Substitutions in a minibinder directed at the transcriptional regulator NrdR

The target was the transcriptional regulator NrdR from unclassified Methanomassiliicoccales, possibly a single domain of it.

Target sequence: MAYNKKFQSRSDKYKPTSNDTTRVPMLNLRRINEFKYDIREALDSKQMDPAVKQTLIASVIAKASRQSIVEAKQYVRESQANGMVTKEVSDSICYLLDRYTKFQSQMV

The site was mostly helical, centred on target residues D49 to Q67 and Y75 to M84. It combined small side chains (A51, T55, A58, A62, G83) with charged ones (D49, K63, R66, E78). The binder was a 72-residue miniprotein.

Starting sequence: SNFFEELLASPLSFEGLMKLIYLLMKEIFRMFGLPEENIEFSEDYFSEDIEFAKRYIINLAKYIEKMKKKLQ

Computed backbone of the complex, before any changes:
């Protein structure tokens, strides 16, 4: 006899239904080569020091693939606020991050 | 000076180049007040390309030098 108390999520009240809300927006690694190409092309059209461009790309990929899209965007916006990148660059990267987002269950 | 030539001739492995990149990024993060504890970069971005990694290191070193002069 299986007794599943988590089944109560059918209640007509506002009760939260699941503790399985740990899905996080991650970089879609199946499209990683597309992302690499698009982000390089978007930044090649900007007036950027090559070191800043390359650092930004490498760091954004790492954060978006290992932490989350949210953490990658935070890094990009923090870099903008501290004067490392322009608003135009920051907006372009965040747009591309959104295009390549895949929601994943957080694995231990 | 001859930094570019010395790096190109360097016997450093790909792993050694990644460590050097990390140290240079640490300096950039320090200069911009970004949290150094959050330094992360994708080694896959370099695709184990020794020449690309060396070029990146040269770009980092030049940028740091330029920015240090601006802060003087």
């Amino acid at each position: 006899m299986a007794y599943n108390k988590k089944f109560q999520s059918r209640s007509d009240k506002y009760k939260p239904t699941s503790n399985d809300t740990t899905r996080v927006p991650m970089l879609n690694l199946r499209r990683i080569n597309e992302f690499k190409y698009d982000i390089r092309e978007a930044l090649d059209s900007k007036q950027m020091d090559p070191a800043v461009k390359q650092t930004l790309i490498a760091s954004v990929i790492a954060k978006a693939s290992r932490q989350s899209i949210v953490e990658a965007k935070q890094y990009v916006r923090e870099s903008q606020a501290n004067g490392m990148v322009t608003k135009e660059v920051s907006d372009s990267i965040c747009y591309l991050l959104d295009r390549y987002t895949k929601f994943q269950s957080q694995m231990v | 000076s001859n930094f570019f030539e010395e790096l190109l001739a360097s016997p450093l492995s790909f792993e050694g180049l990644m460590k050097l990149i990390y140290l240079l990024m640490k300096e950039i993060f320090r200069m911009f007040g970004l949290p150094e504890e959050n330094i992360e970069f994708s080694e896959d971005y370099f695709s184990e390309d020794i020449e690309f990694a060396k070029r990146y290191i040269i770009n980092l070193a030049k940028y740091i030098e330029k920015m240090k002069k601006k802060l003087q």

All structures and outcomes were computed, not measured. Each design was made from, and compared with, the running best, initially the starting sequence. Substitutions always refer to the binder.

Predicted binding strength for the F32M and K66N variant was far lower than for the running best. F32, in helix 2, had rested against target G83 and M84, while K66, in helix 4, had formed a salt bridge with target D49. The variant could not be placed reliably, and the loss of the ring could not be separated from that of the charge.

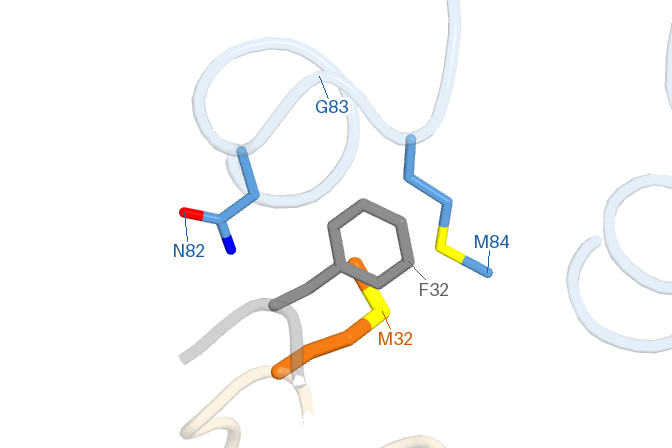
F32M is shown near target N82, G83 and M84, with the old side chain gray, the new one orange and target residues blue. Dashes in these pictures mark polar contacts in a single prediction; the text counts only contacts that most of the models share.

The predicted consequence of F32N with N38D was greatly weakened binding. The backbones of F32 and loop residue N38 had hydrogen-bonded to target N82 and K63, respectively. No dependable placement emerged. A small polar side chain may have covered target G83 and M84 poorly, although the added charge could also have contributed.

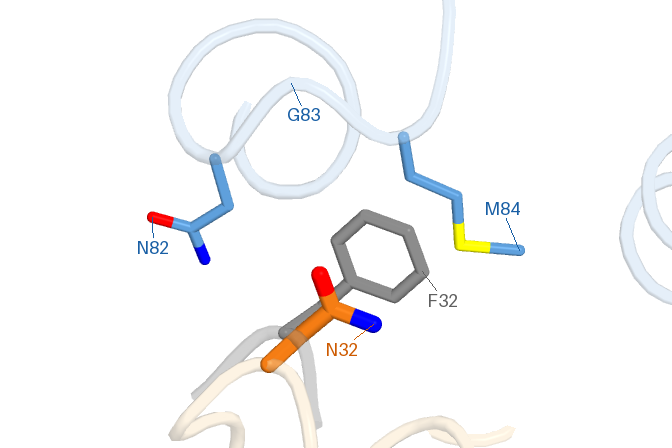
F32N is overlaid on the earlier pose beside target N82, G83 and M84.

Versus the running best, the E37S variant was predicted to be the stronger binder. Neither residue at this loop position touched the target consistently, but neighbouring N38 gained a hydrogen bond to target E78. Removing a negative charge may have helped the loop settle near that glutamate. E37S was carried forward.

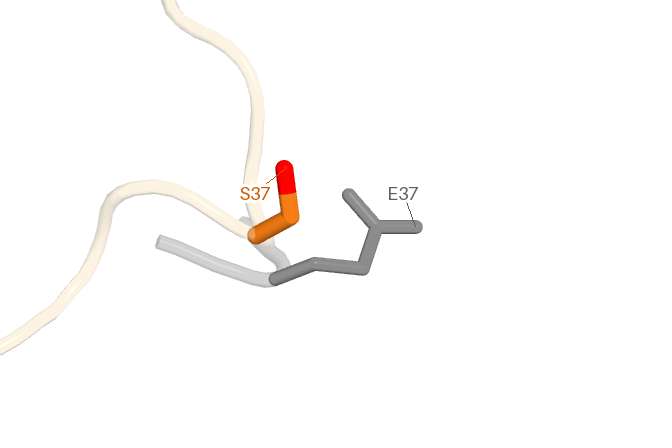
E37S is shown with no target residue close enough to draw.

With M25D and F41S, the modelled association with the target deteriorated. M25, in helix 2, had lain against target T55, and loop residue F41 against target A58. D25 only grazed T55, and S41 only grazed target A62 and R66. Despite gains at binder F32 and L60, binder E40 lost its bonds to target S59 and K63. Reduced hydrophobic cover plausibly loosened the interface.

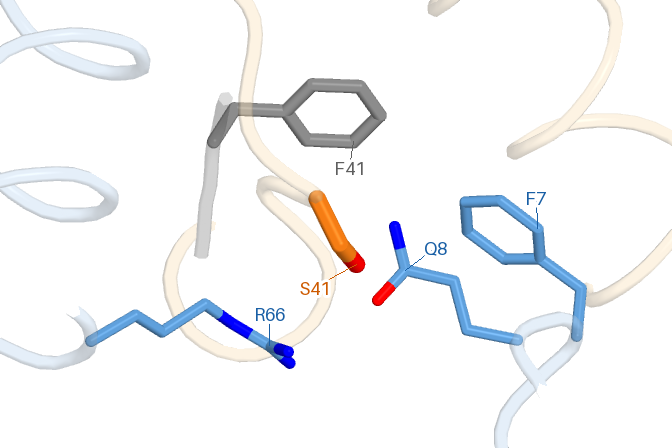
F41S is shown with target F7, Q8 and R66, the old binder overlaid on the new pose.

When L34S and E40W were applied, predicted contact with the target weakened sharply. In the loop, L34 had lain against target E78 and N82, and E40 had formed salt bridges with target K63 and R66 and a hydrogen bond with Q67. The binding arrangement became uncertain. Tryptophan could not replace those charge pairs, and serine offered less surface than leucine, so either might have been responsible.

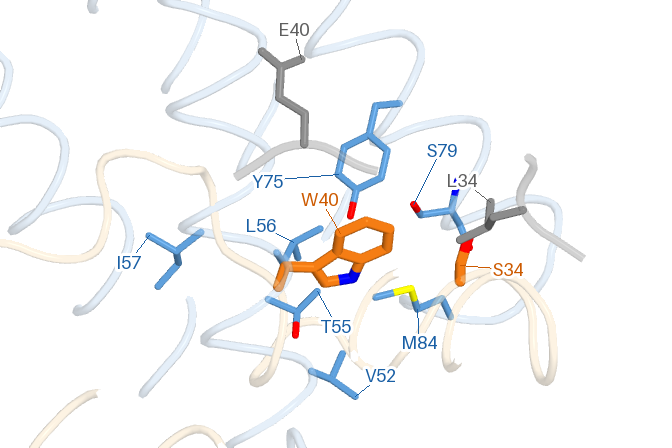
E40W and L34S are overlaid on the earlier pose with target V52, T55, L56, I57, Y75, S79 and M84.

The F32I and E43K variant was predicted to bind far less strongly than the running best. F32 had covered target G83 and M84, whereas E43, in helix 3, had only brushed target R66. The new complex was poorly defined. Possible causes were the branched replacement for a flat ring and a positive charge near the arginine.

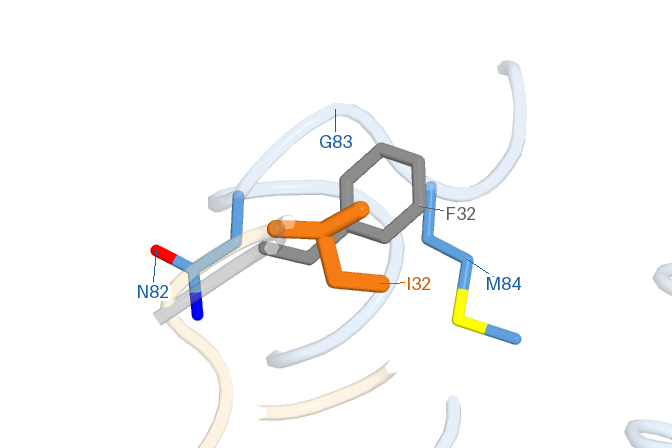
F32I is overlaid on the earlier pose near target N82, G83 and M84.

Predicted binding strength for the F32Y variant was roughly level with the running best. Tyrosine met target G83 and M84 as phenylalanine had, suggesting that the ring did the work and the hydroxyl added little. F32 was retained.

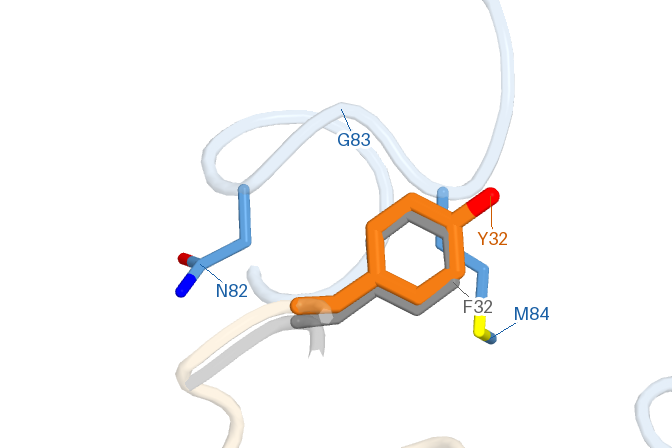
F32Y is shown beside target N82, G83 and M84.

The predicted consequence of Y63F was essentially preserved binding. Both rings at this helix 4 position lay against target D49, A51 and V52, so the hydroxyl appeared dispensable. Y63 was retained.

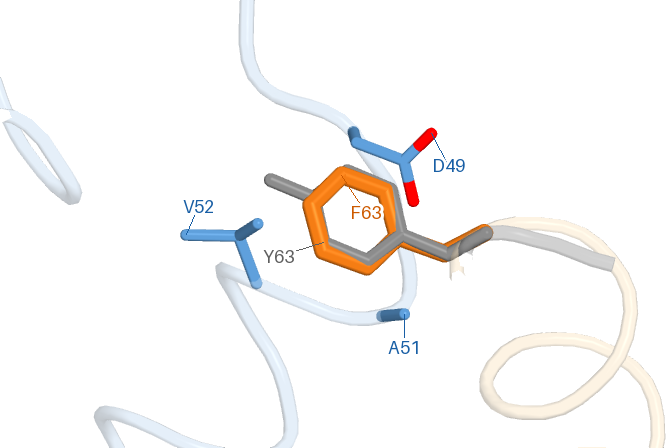
Y63F is shown beside target D49, A51 and V52.

Versus the running best, the L34E and K66L variant was predicted to be much the weaker binder. Its position on the target was unresolved. Glutamate put a negative charge where L34 had touched target E78, and leucine could not keep the K66 salt bridge to target D49. Either change could have accounted for the result.

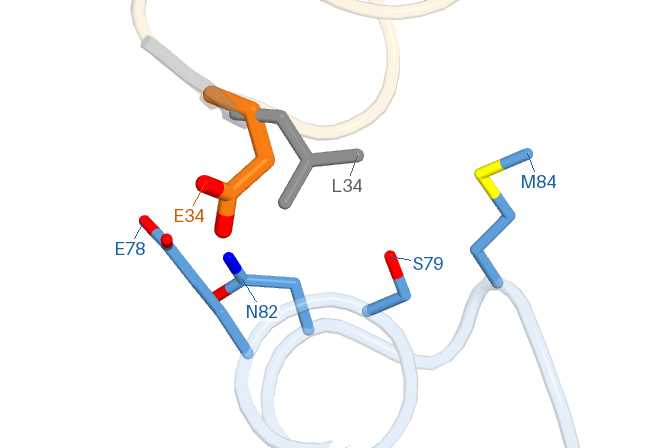
L34E is overlaid on the earlier pose with target E78, S79, N82 and M84.

With F29I and P35T, the modelled association held about steady, although the binder shifted. In helix 2, F29 had touched target Y75, whereas I29 met target T55. The loop lost the faint contact of P35 with target E78, along with hydrogen bonds from N38 and E40. New contacts from binder M25 to target Q54, and from binder I28 to target A51 and T55, may have compensated. Neither substitution was kept.

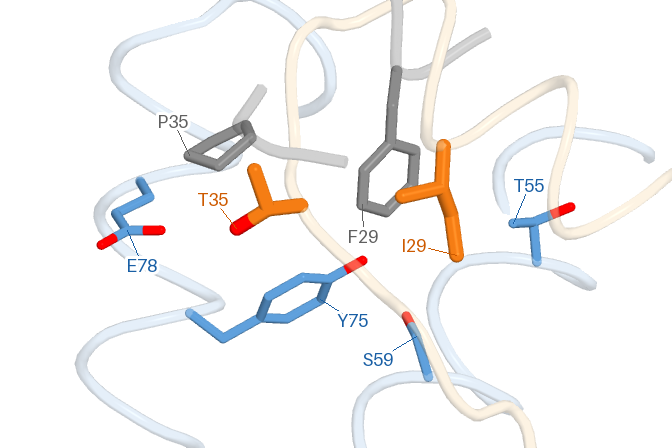
F29I and P35T are shown with target T55, S59, Y75 and E78.

When Y63A was applied, predicted contact with the target weakened greatly. The ring that had covered target D49, A51 and V52 was gone, and no reliable placement remained. Given the tolerance of phenylalanine, this suggested a need for a large, probably aromatic, side chain.

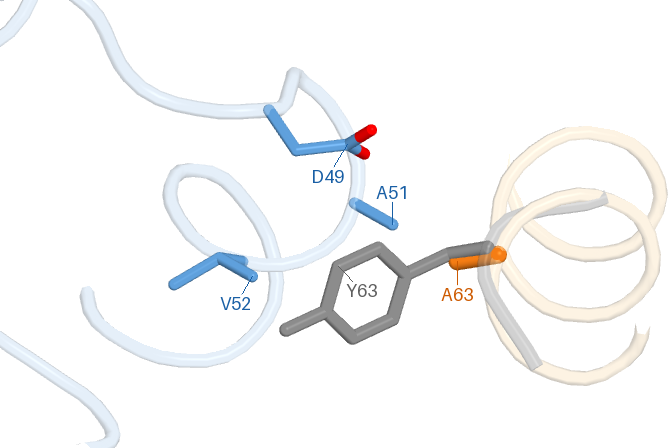
Y63A is overlaid on the earlier pose beside target D49, A51 and V52.

The L34R and S42E variant was predicted to bind far less strongly than the running best. L34 had adjoined target E78 and N82, while loop residue S42 had touched target A62 and shared a backbone hydrogen bond with target A58. The arrangement was again uncertain. Glutamate may have crowded this close approach, or arginine may have suited the leucine site poorly despite the nearby acid.

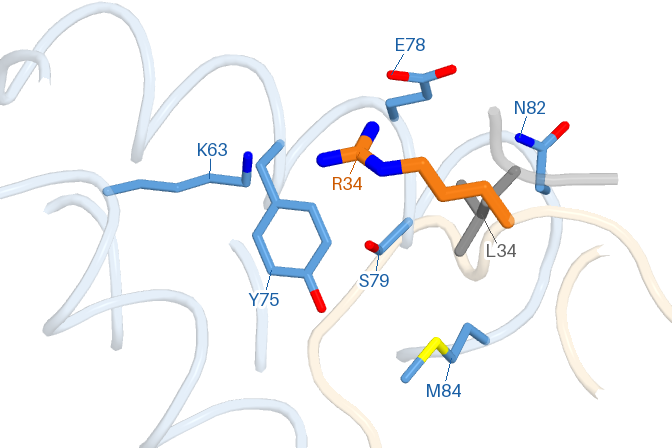
L34R is overlaid on the earlier pose with target K63, Y75, E78, S79, N82 and M84.

Predicted binding strength for the L60F variant was far lower than for the running best. L60, in helix 4, had only skimmed target A51 and T55, and the variant had no well-defined position. Such light contacts did not explain the loss, though the larger ring may have disturbed the binder's own packing.

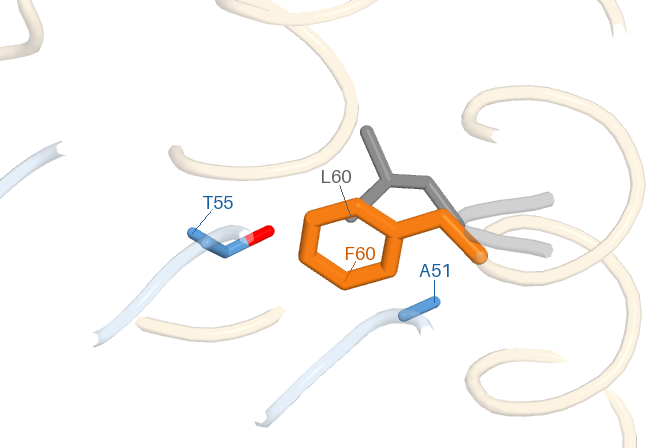
L60F is shown near target A51 and T55.

The predicted consequence of F32L was greatly weakened binding. Leucine was hydrophobic but gave no dependable complex. This isolated position 32, where only phenylalanine and tyrosine had been tolerated. A flat ring probably suited target G83, which has no side chain, and the adjacent M84.

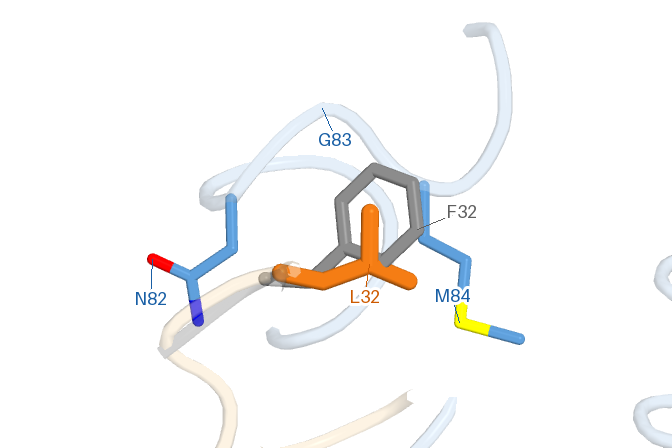
F32L is overlaid on the earlier pose beside target N82, G83 and M84.

Versus the running best, the P35I and F41Y variant was predicted to be a far weaker binder. P35 had lightly touched target E78, F41 had rested on target A58, and the variant could not be positioned with confidence. Losing proline may have altered the loop, or the new hydroxyl may have fitted poorly.

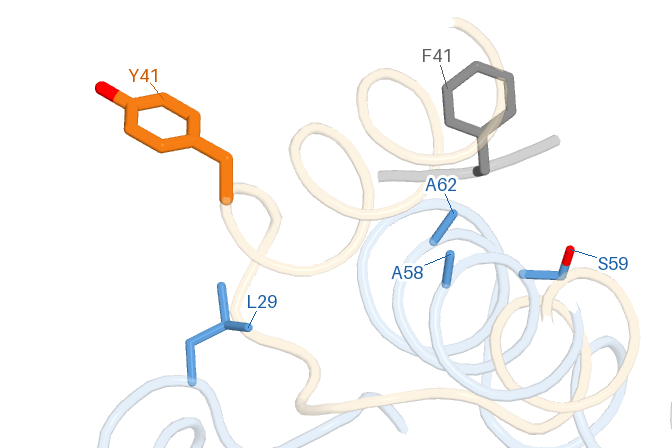
F41Y is overlaid on the earlier pose with target L29, A58, S59 and A62.

With F29Y and F52W, the modelled association improved greatly. In helix 4, W52 lay against target Q54, which F52 had only brushed, while Y29 merely grazed target K63 and Y75. Binder I28 reached target M84, binder G33 made a backbone hydrogen bond to target N82, and binder E43 paired with target R66. However, binder E40 lost its salt bridge to target K63, and binder N59 and Y63 left target A51. The broader tryptophan ring may have helped, but neither substitution was tested alone. Both were carried forward.

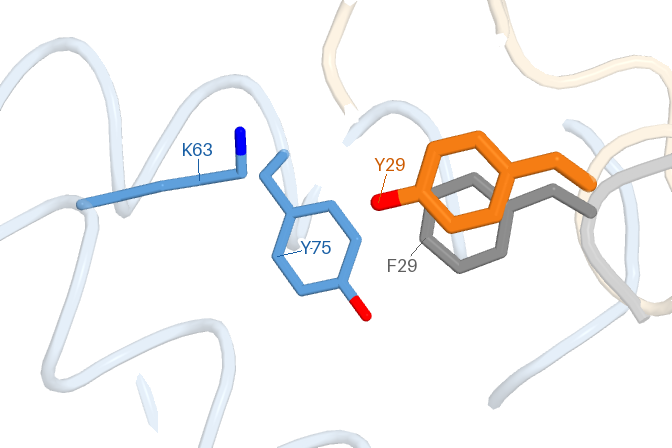
F29Y is shown with target K63 and Y75.

When I28M and Y56H were applied, predicted contact with the target strengthened. In helix 2, M28 kept the contact with target M84 and added target T55, perhaps through its longer, flexible chain. In helix 4, H56 stayed against target A51 and Q54 but lacked the tyrosine's hydrogen bond to T55. Binder Y29 gained a hydrogen bond to target Y75 and contact with M84, and binder L34 reached target S79, while the E43 salt bridge disappeared. Both substitutions were kept, their separate contributions unknown.

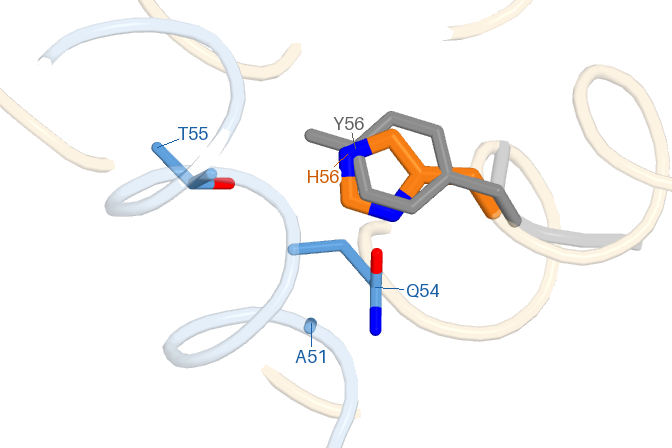
Y56H is shown with target A51, Q54 and T55.

The best design overall therefore carried I28M, F29Y, E37S, F52W and Y56H. Its interface was confidently modelled, and it was predicted to bind far more strongly than the starting design.

Final sequence: SNFFEELLASPLSFEGLMKLIYLLMKEMYRMFGLPESNIEFSEDYFSEDIEWAKRHIINLAKYIEKMKKKLQ

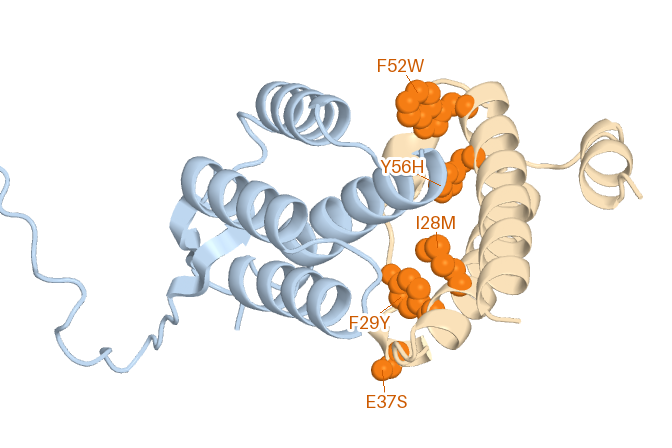
The final complex is shown with the target pale blue, the binder pale orange and side chains differing from the start as orange spheres.

Overall, the predictions favored aromatic rings at binder position 32, over target G83 and M84, and position 63, over target D49, A51 and V52. They also favored serine over glutamate at binder position 37. Binder M28, Y29, W52 and H56 were supported as pairs, extending contact with target T55, Y75, M84 and Q54.

The favored interface also retained hydrophobic binder M25, L34 and F41, a small S42 against target A58 and A62, and Y45 across target I57, A58 and I61. Binder E40 supplied a negative charge for target K63 and R66, and binder K66 a positive one for target D49. None of these was changed alone, so their individual importance remained an inference. The predictions argued most directly against leucine at binder position 32, alanine at 63 and phenylalanine at 60, and more tentatively against polar or charged replacements for L34 and the loss of either charged partner.